Interviewer: The target is an N-acetyltransferase from Lentzea: MGFMRITNNEAESRYEAHEDDELVGFLDYRRVGESVLLVHTESLREGRGIGSKLAEFALHDLENDKVTVTCPFVKRYLEKHPDPRVTVR

The starting nanobody, numbered sequentially, is: QVQLQESGGGLVQAGGSLRLSCAASGGTFRLTNSGWFRQAPGKEREFVAASIGSGGTTYYADSVRGRFTISRDNAKNTVYLEMNSLKPEDTAVYYCAAVKAYDDRAPSESIYDFWGQGTQVTVSS

The two are predicted to dock like this:
């Protein structure tokens, strides 16, 4: 029964991944002006690809936003899944 | 404010085909995680089909598998239900549903936060 749910927790400014309603990872962001900065990713369960799922969801959710990536994890994700719309710093 | 609008319903003879459309409006909401449900008179609303995730994993109720196809047009922010080989038992109000989340419990209506008003499909014998 390991269902996965990924949402945007706007109150905490982070994307969250839950498995069976337990938090298993998050991707912190910061909204600065019209830009969204993806700043930190944490996976609380190893070997599950949670960080990659968070990055995929966040980049898709933010497809109409100006996005800057400073998070090392998302930078690595983009090396494997290029997205020319985002700025990497 | 997300709004979903179904279209394409109508009257069709058994064995016929229809394509339902669902369009979303209201800011930047995308139909990435969306599905179709239906409710026949006197029955509970039931799952028909869903498309979940950016890769578009599809789910189908057994009663429609092989006859119905869900698809998505991201450019138009629209999800479709292509219904072929229609039967009188497919007669129902069809609802589009969506959620601004990835959730792999696609057949469960409880995960969907946004619902259209429905479009009537009537299949005559």
């Amino acid at each position: 029964m390991g269902f996965m749910r990924i949402t945007n927790n706007e109150a905490e400014s982070r994307y969250e991944a839950h498995e069976d309603d337990e938090l298993v990872g998050f991707l912190d962001y910061r909204r600065v002006g019209e830009s969204v900065l993806l700043v930190h990713t944490e996976s609380l369960r190893e070997g599950r690809g949670i960080g990659s799922k968070l990055a995929e969801f966040a980049l898709h959710d933010l497809e109409n936003d100006k996005v800057t990536v400073t998070c090392p994890f998302v930078k690595r994700y983009l090396e494997k899944h290029p997205d020319p719309r985002v700025t990497v710093r | 404010q997300v709004q979903l609008q179904e279209s394409g319903g109508g009257l069709v003879q058994a064995g016929g085909s229809l394509r339902l459309s669902c369009a979303a409006s209201g800011g930047t909401f995308r139909l990435t995680n969306s599905g179709w449900f239906r409710q026949a008179p006197g029955k509970e609303r039931e799952f028909v089909a869903a498309s979940i995730g950016s890769g578009g994993t599809t789910y189908y109720a057994d009663s429609v598998r092989g006859r119905f196809t869900i698809s998505r047009d991201n450019a138009k922010n629209t999800v479709y239900l292509e219904m072929n080989s229609l039967k009188p038992e497919d007669t129902a109000v069809y609802y589009c549903a969506a959620v601004k989340a990835y959730d792999d419990r696609a057949p469960s209506e409880s995960i969907y936060d946004f619902w259209g008003q429905g479009t009537q499909v009537t299949v005559s014998s």

Designer: All structures and effects here come from computational prediction, not measurement.

Interviewer: What do the nanobody swaps V99D and K100R do to the strength of the complex?

Designer: They greatly weaken it in the prediction. In CDR3, V99 only grazes target R5, and K100 target F57. The variant has no reliable placement, and such faint contacts don't explain why. The starting design remains our reference.

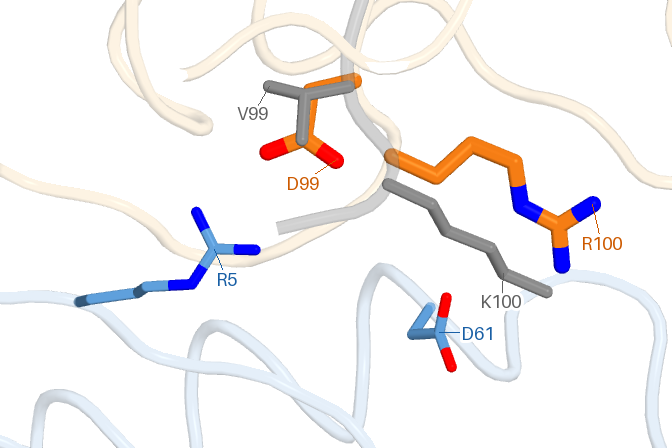
V99D and K100R on the earlier pose near target R5 and D61, with old side chains gray, new ones orange and target residues blue. In every panel, a dashed line is a polar contact in that particular model; the text follows the consensus of the predictions, so the two can differ.

Interviewer: Briefly, what is the expected effect of T28R, A101G, D104I and R105H?

Designer: Binding is expected to diminish sharply, with no dependable pose. In the reference, T28 brushes target N64, A101 rests on R5, and R105 on F3. D104 hydrogen-bonds to the backbone of target M4, which an isoleucine side chain cannot do, but any of these swaps could be responsible.

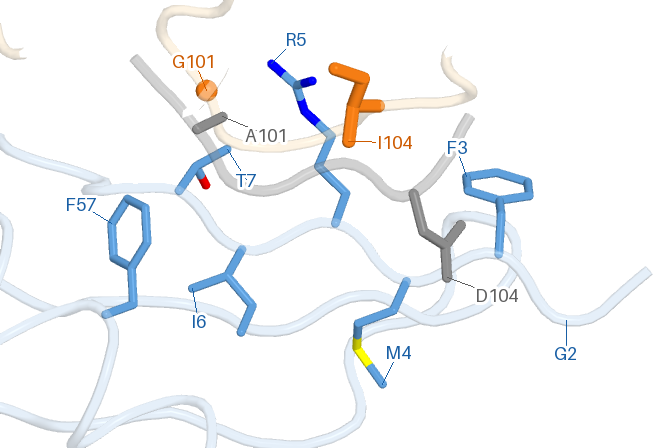
D104I and A101G on the earlier pose, near target F3, M4 and R5.

Interviewer: Describe the change in predicted affinity from D104P and I111V.

Designer: It falls steeply, and the docking becomes uncertain. I111 hardly reaches target R5, whereas D104 pairs backbone to backbone with M4 on a target strand. Proline lacks an amide hydrogen and restricts the backbone, so it may disrupt that pairing.

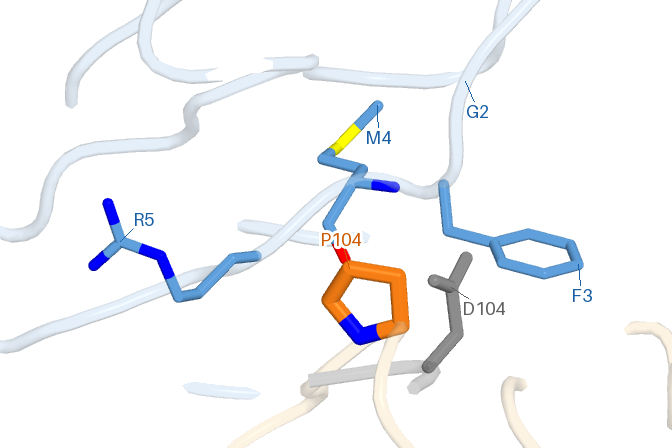
D104P beside target F3, M4 and R5.

Interviewer: What do Y102F and D103E do to the complex?

Designer: They weaken it severely in the model, leaving its arrangement unresolved. Y102 lies against target M4, I6 and F57, while D103 forms a salt bridge with R5. The swaps keep the ring and the charge, so the hydroxyl or the acid's exact reach may matter.

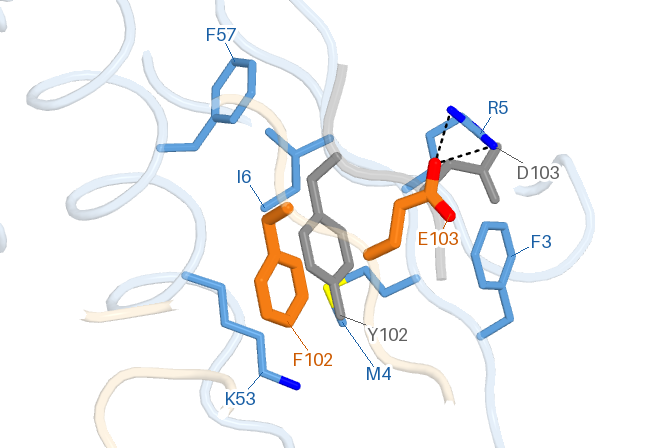
Y102F and D103E near target M4, R5, I6 and F57.

Interviewer: And the expected effect of T28H with A101L?

Designer: Much diminished binding is expected, with no settled pose. T28, in CDR1, is peripheral, but A101 sits against target R5. Leucine may crowd that spot, though its effect isn't isolated.

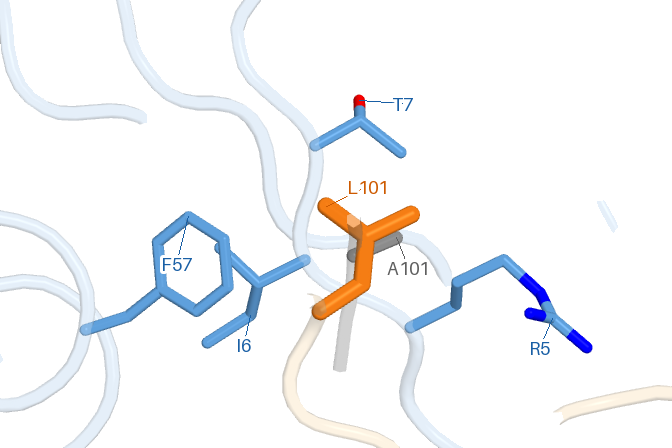
A101L near target R5, I6, T7 and F57.

Interviewer: How does predicted affinity respond to D104E and I111D?

Designer: It drops a long way, and no trustworthy complex emerges. Glutamate retains the carboxylate of D104, which binds target M4. I111D puts a charge in place of a hydrophobic side chain that scarcely meets the target, possibly disturbing CDR3 itself.

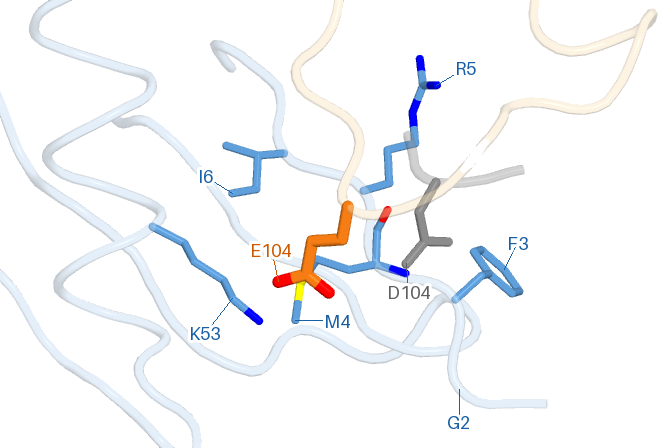
D104E on the earlier pose, near target F3, M4 and R5.

Interviewer: What do L31F and D104E do to the complex's strength?

Designer: They strengthen it in the prediction, and this variant becomes the reference. E104 preserves the packing on target F3 and M4 and the hydrogen bonds to M4. L31 had no consistent contact, while F31 brushes target H60, although binder T32 loses its packing and hydrogen bond there. The contacts don't clearly explain the gain. Since E104 is tolerated here, I111D looks the likelier problem in the previous variant.

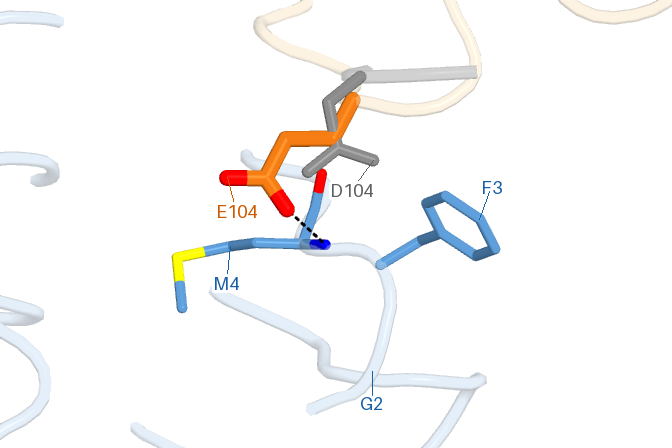
D104E beside target G2, F3 and M4.

Interviewer: What effect is expected from S54N and D103T?

Designer: A large loss of binding is expected, and the placement is unreliable. S54, in CDR2, hydrogen-bonds to E56 on a target helix, where asparagine may fit less well. Threonine at 103 lacks the charge for the salt bridge with target R5.

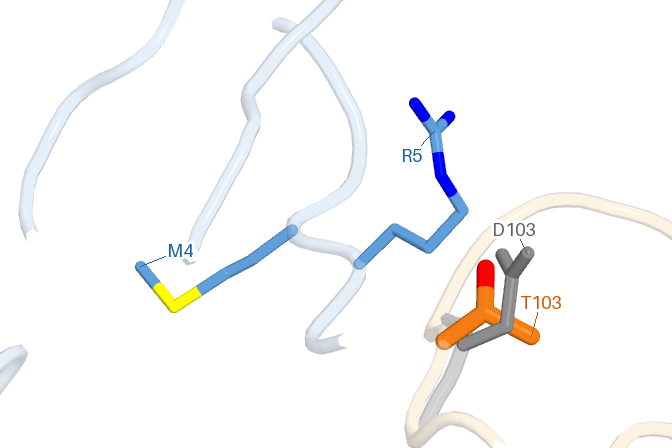
D103T beside target M4 and R5.

Interviewer: Describe predicted affinity after F31V and R105G.

Designer: It falls heavily, without a credible pose. F31 lightly touches target H60, and R105 lies against F3. Both swaps remove bulk, and glycine may also loosen CDR3.

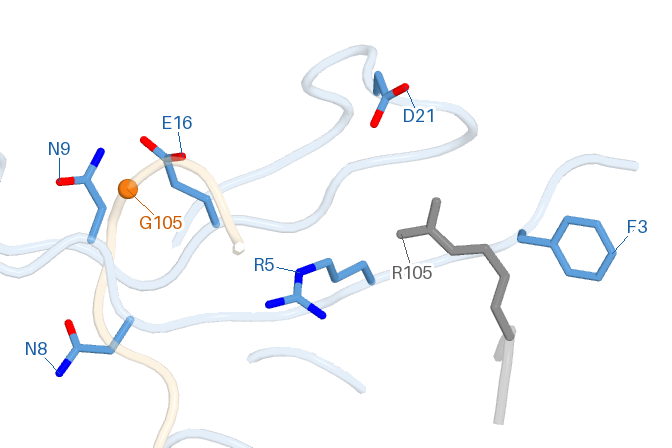
R105G on the earlier pose, near target F3 and R5.

Interviewer: What do S54D and Y102T do to the complex?

Designer: They weaken the modelled complex greatly and leave the docking in doubt. Aspartate brings a negative charge toward target E56, and threonine cannot cover M4, I6 and F57 as tyrosine's ring does. Either could account for it.

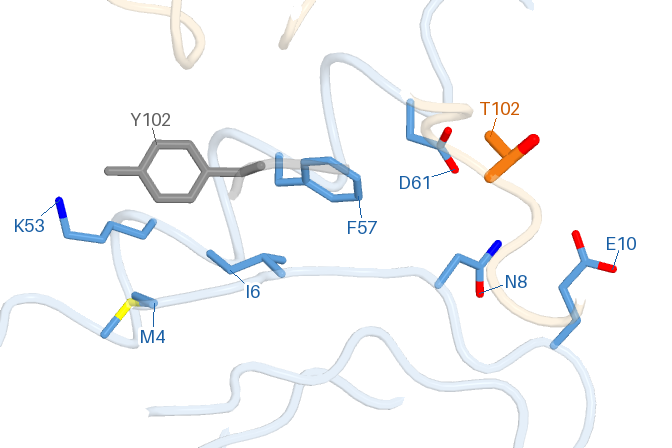
S54D's companion swap Y102T on the earlier pose, near target M4, I6 and F57.

Interviewer: In short, what should we expect from S54L and R105L?

Designer: Far weaker predicted binding, with no firm placement. Leucine at 54 cannot make serine's side-chain hydrogen bond to target E56, and may be too bulky there. Leucine at 105 stays suitable for hydrophobic packing on target F3 in principle, but lacks arginine's reach and charge.

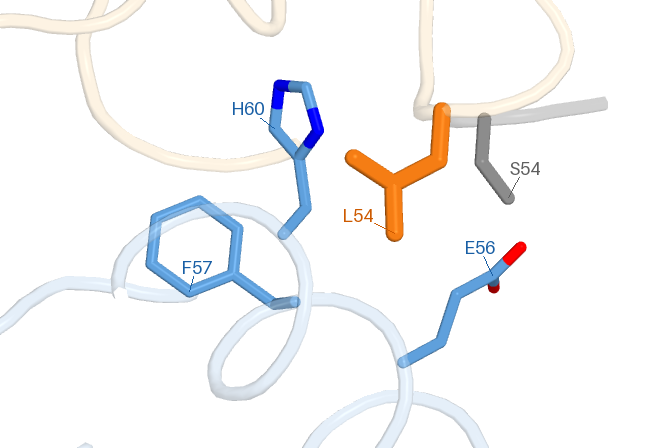
S54L beside target E56, F57 and H60.

Interviewer: How does predicted affinity change with T32S, S54A, G55R and K100R?

Designer: It rises, so all these swaps enter the reference. S32 rests on target F57, where T32 had no steady contact. A54 gives up the hydrogen bond to E56 but packs against both E56 and H60. R55 forms a salt bridge with E56, which glycine only grazed. R100 loses the salt bridge K100 made with target D61 in the outgoing reference, and just brushes E10 and F57.

The new charge pair and closer helix packing plausibly outweigh the losses, though no single swap earns the credit. Alanine's tolerance suggests that small size matters more at 54 than hydrogen bonding.

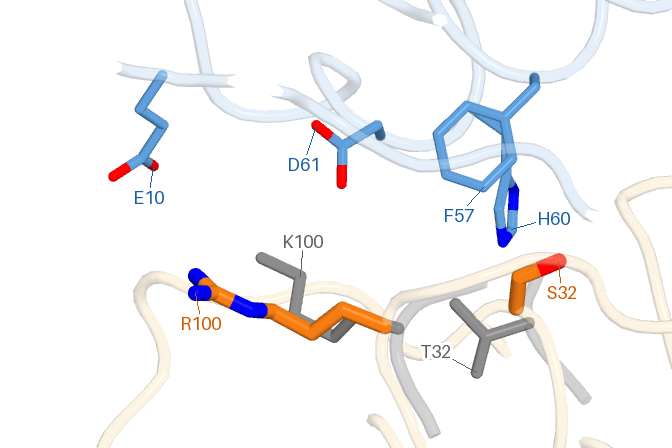
K100R and T32S near target E10, F57, H60 and D61.

Interviewer: What do F31L, E104A, I111V and D113K do to the complex?

Designer: They weaken it drastically in the prediction, and its geometry is uncertain. F31 now makes a backbone hydrogen bond with target H60, which its ring may help position. Alanine at 104 cannot supply the side-chain hydrogen bond to M4. I111 and D113 have little or no target contact, so their swaps might act through loop shape.

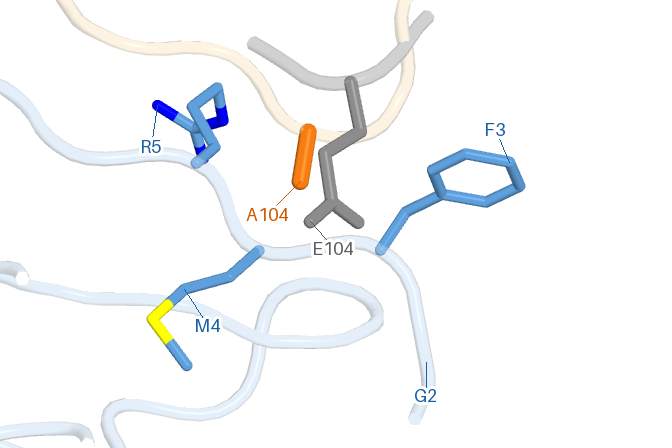
E104A beside target F3, M4 and R5.

Interviewer: What is the expected effect of Y102F and E104A?

Designer: Binding is expected to diminish greatly, again without a dependable pose. Y102 and E104 pair with the backbone of target I6 and M4. The swaps could preserve that pairing, but remove the hydroxyl and the carboxylate. Each has appeared in another poor variant, never alone.

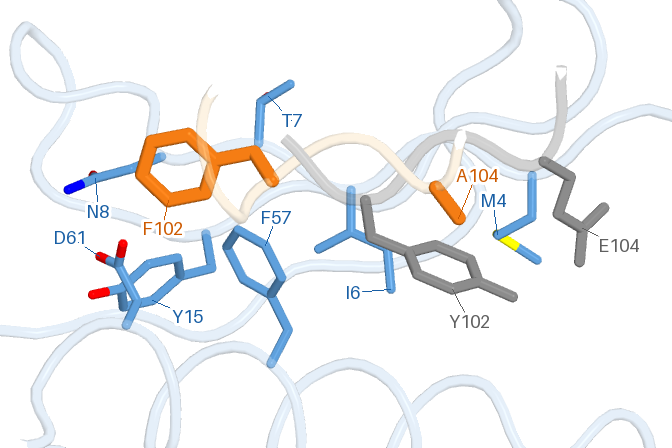
Y102F and E104A on the earlier pose, near target M4, I6 and F57.

Interviewer: Describe the change in predicted affinity from R100Q and E104I.

Designer: It falls sharply, and the nanobody isn't placed convincingly. R100 only skims target E10 and F57, though its charge may suit the acidic surroundings. Isoleucine at 104 again removes the group that hydrogen-bonds to target M4.

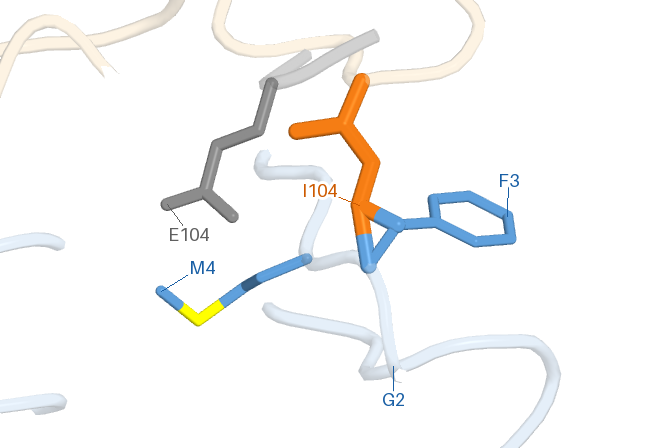
E104I beside target G2, F3 and M4.

Interviewer: What do R30Y, A101F, E104Y and R105L do to the complex?

Designer: They weaken the predicted complex severely, leaving no reliable arrangement. R30 lies against target H60 and forms a salt bridge with E63, which tyrosine cannot replace. Large rings at 101 and 104 may crowd the target strand, and the arginine against F3 goes too.

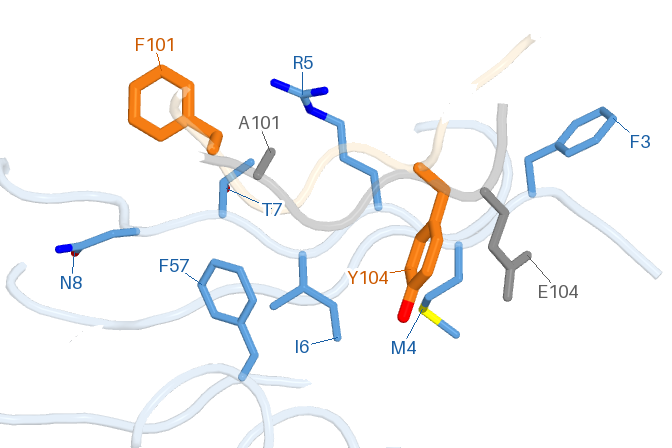
E104Y and A101F on the earlier pose, near target M4, R5, I6 and F57.

Interviewer: And the expected effect of Y102I with D103E?

Designer: Much weaker binding is expected, with the pose unresolved. Isoleucine is hydrophobic but lacks the broad ring that meets target M4, I6 and F57. Glutamate keeps the charge opposite R5, but its extra length may misalign the salt bridge.

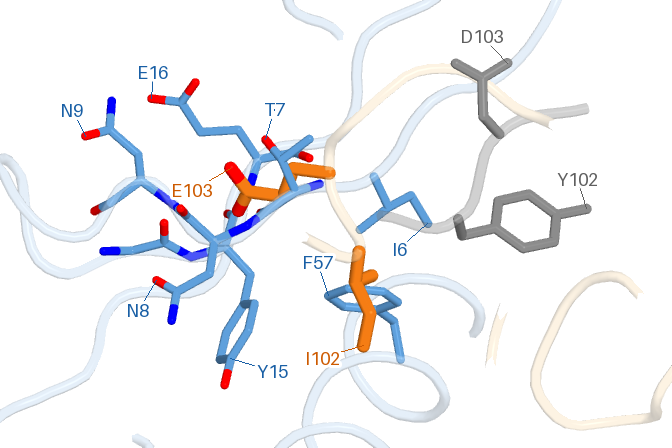
Y102I and D103E near target I6, T7 and F57.

Interviewer: Which design is best overall?

Designer: The one carrying L31F, T32S, S54A, G55R, K100R and D104E. It is predicted to bind far better than the start, with a confidently modelled interface.

Its sequence is: QVQLQESGGGLVQAGGSLRLSCAASGGTFRFSNSGWFRQAPGKEREFVAASIGARGTTYYADSVRGRFTISRDNAKNTVYLEMNSLKPEDTAVYYCAAVRAYDERAPSESIYDFWGQGTQVTVSS

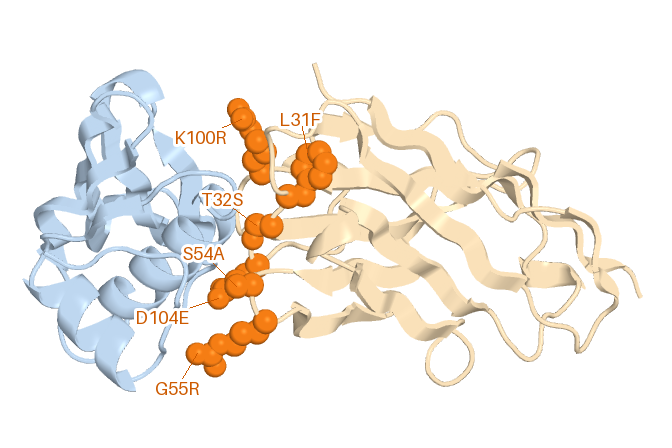
The whole final complex, with the target pale blue, the binder pale orange and side chains that differ from the start as orange spheres.

Interviewer: What does this target want from a binder?

Designer: The predictions favor a CDR3 that pairs backbones with the target's M4 to I6 strand. It carries tyrosine at 102 against M4, I6 and F57, aspartate at 103 opposite R5, an acid at 104 to hydrogen-bond with M4, and arginine at 105 against F3, despite the like charge of nearby R5.

Around the target helix, they favor arginines at binder 30 and 55 facing E63 and E56, phenylalanine at 31 by H60, and small residues at 32 and 54 against F57, E56 and H60.

They disfavor larger residues at 54 and 101, loss of the acid at 104, and even conservative changes at 102 and 103. Every variant combined swaps, so these preferences are inferences rather than isolated effects.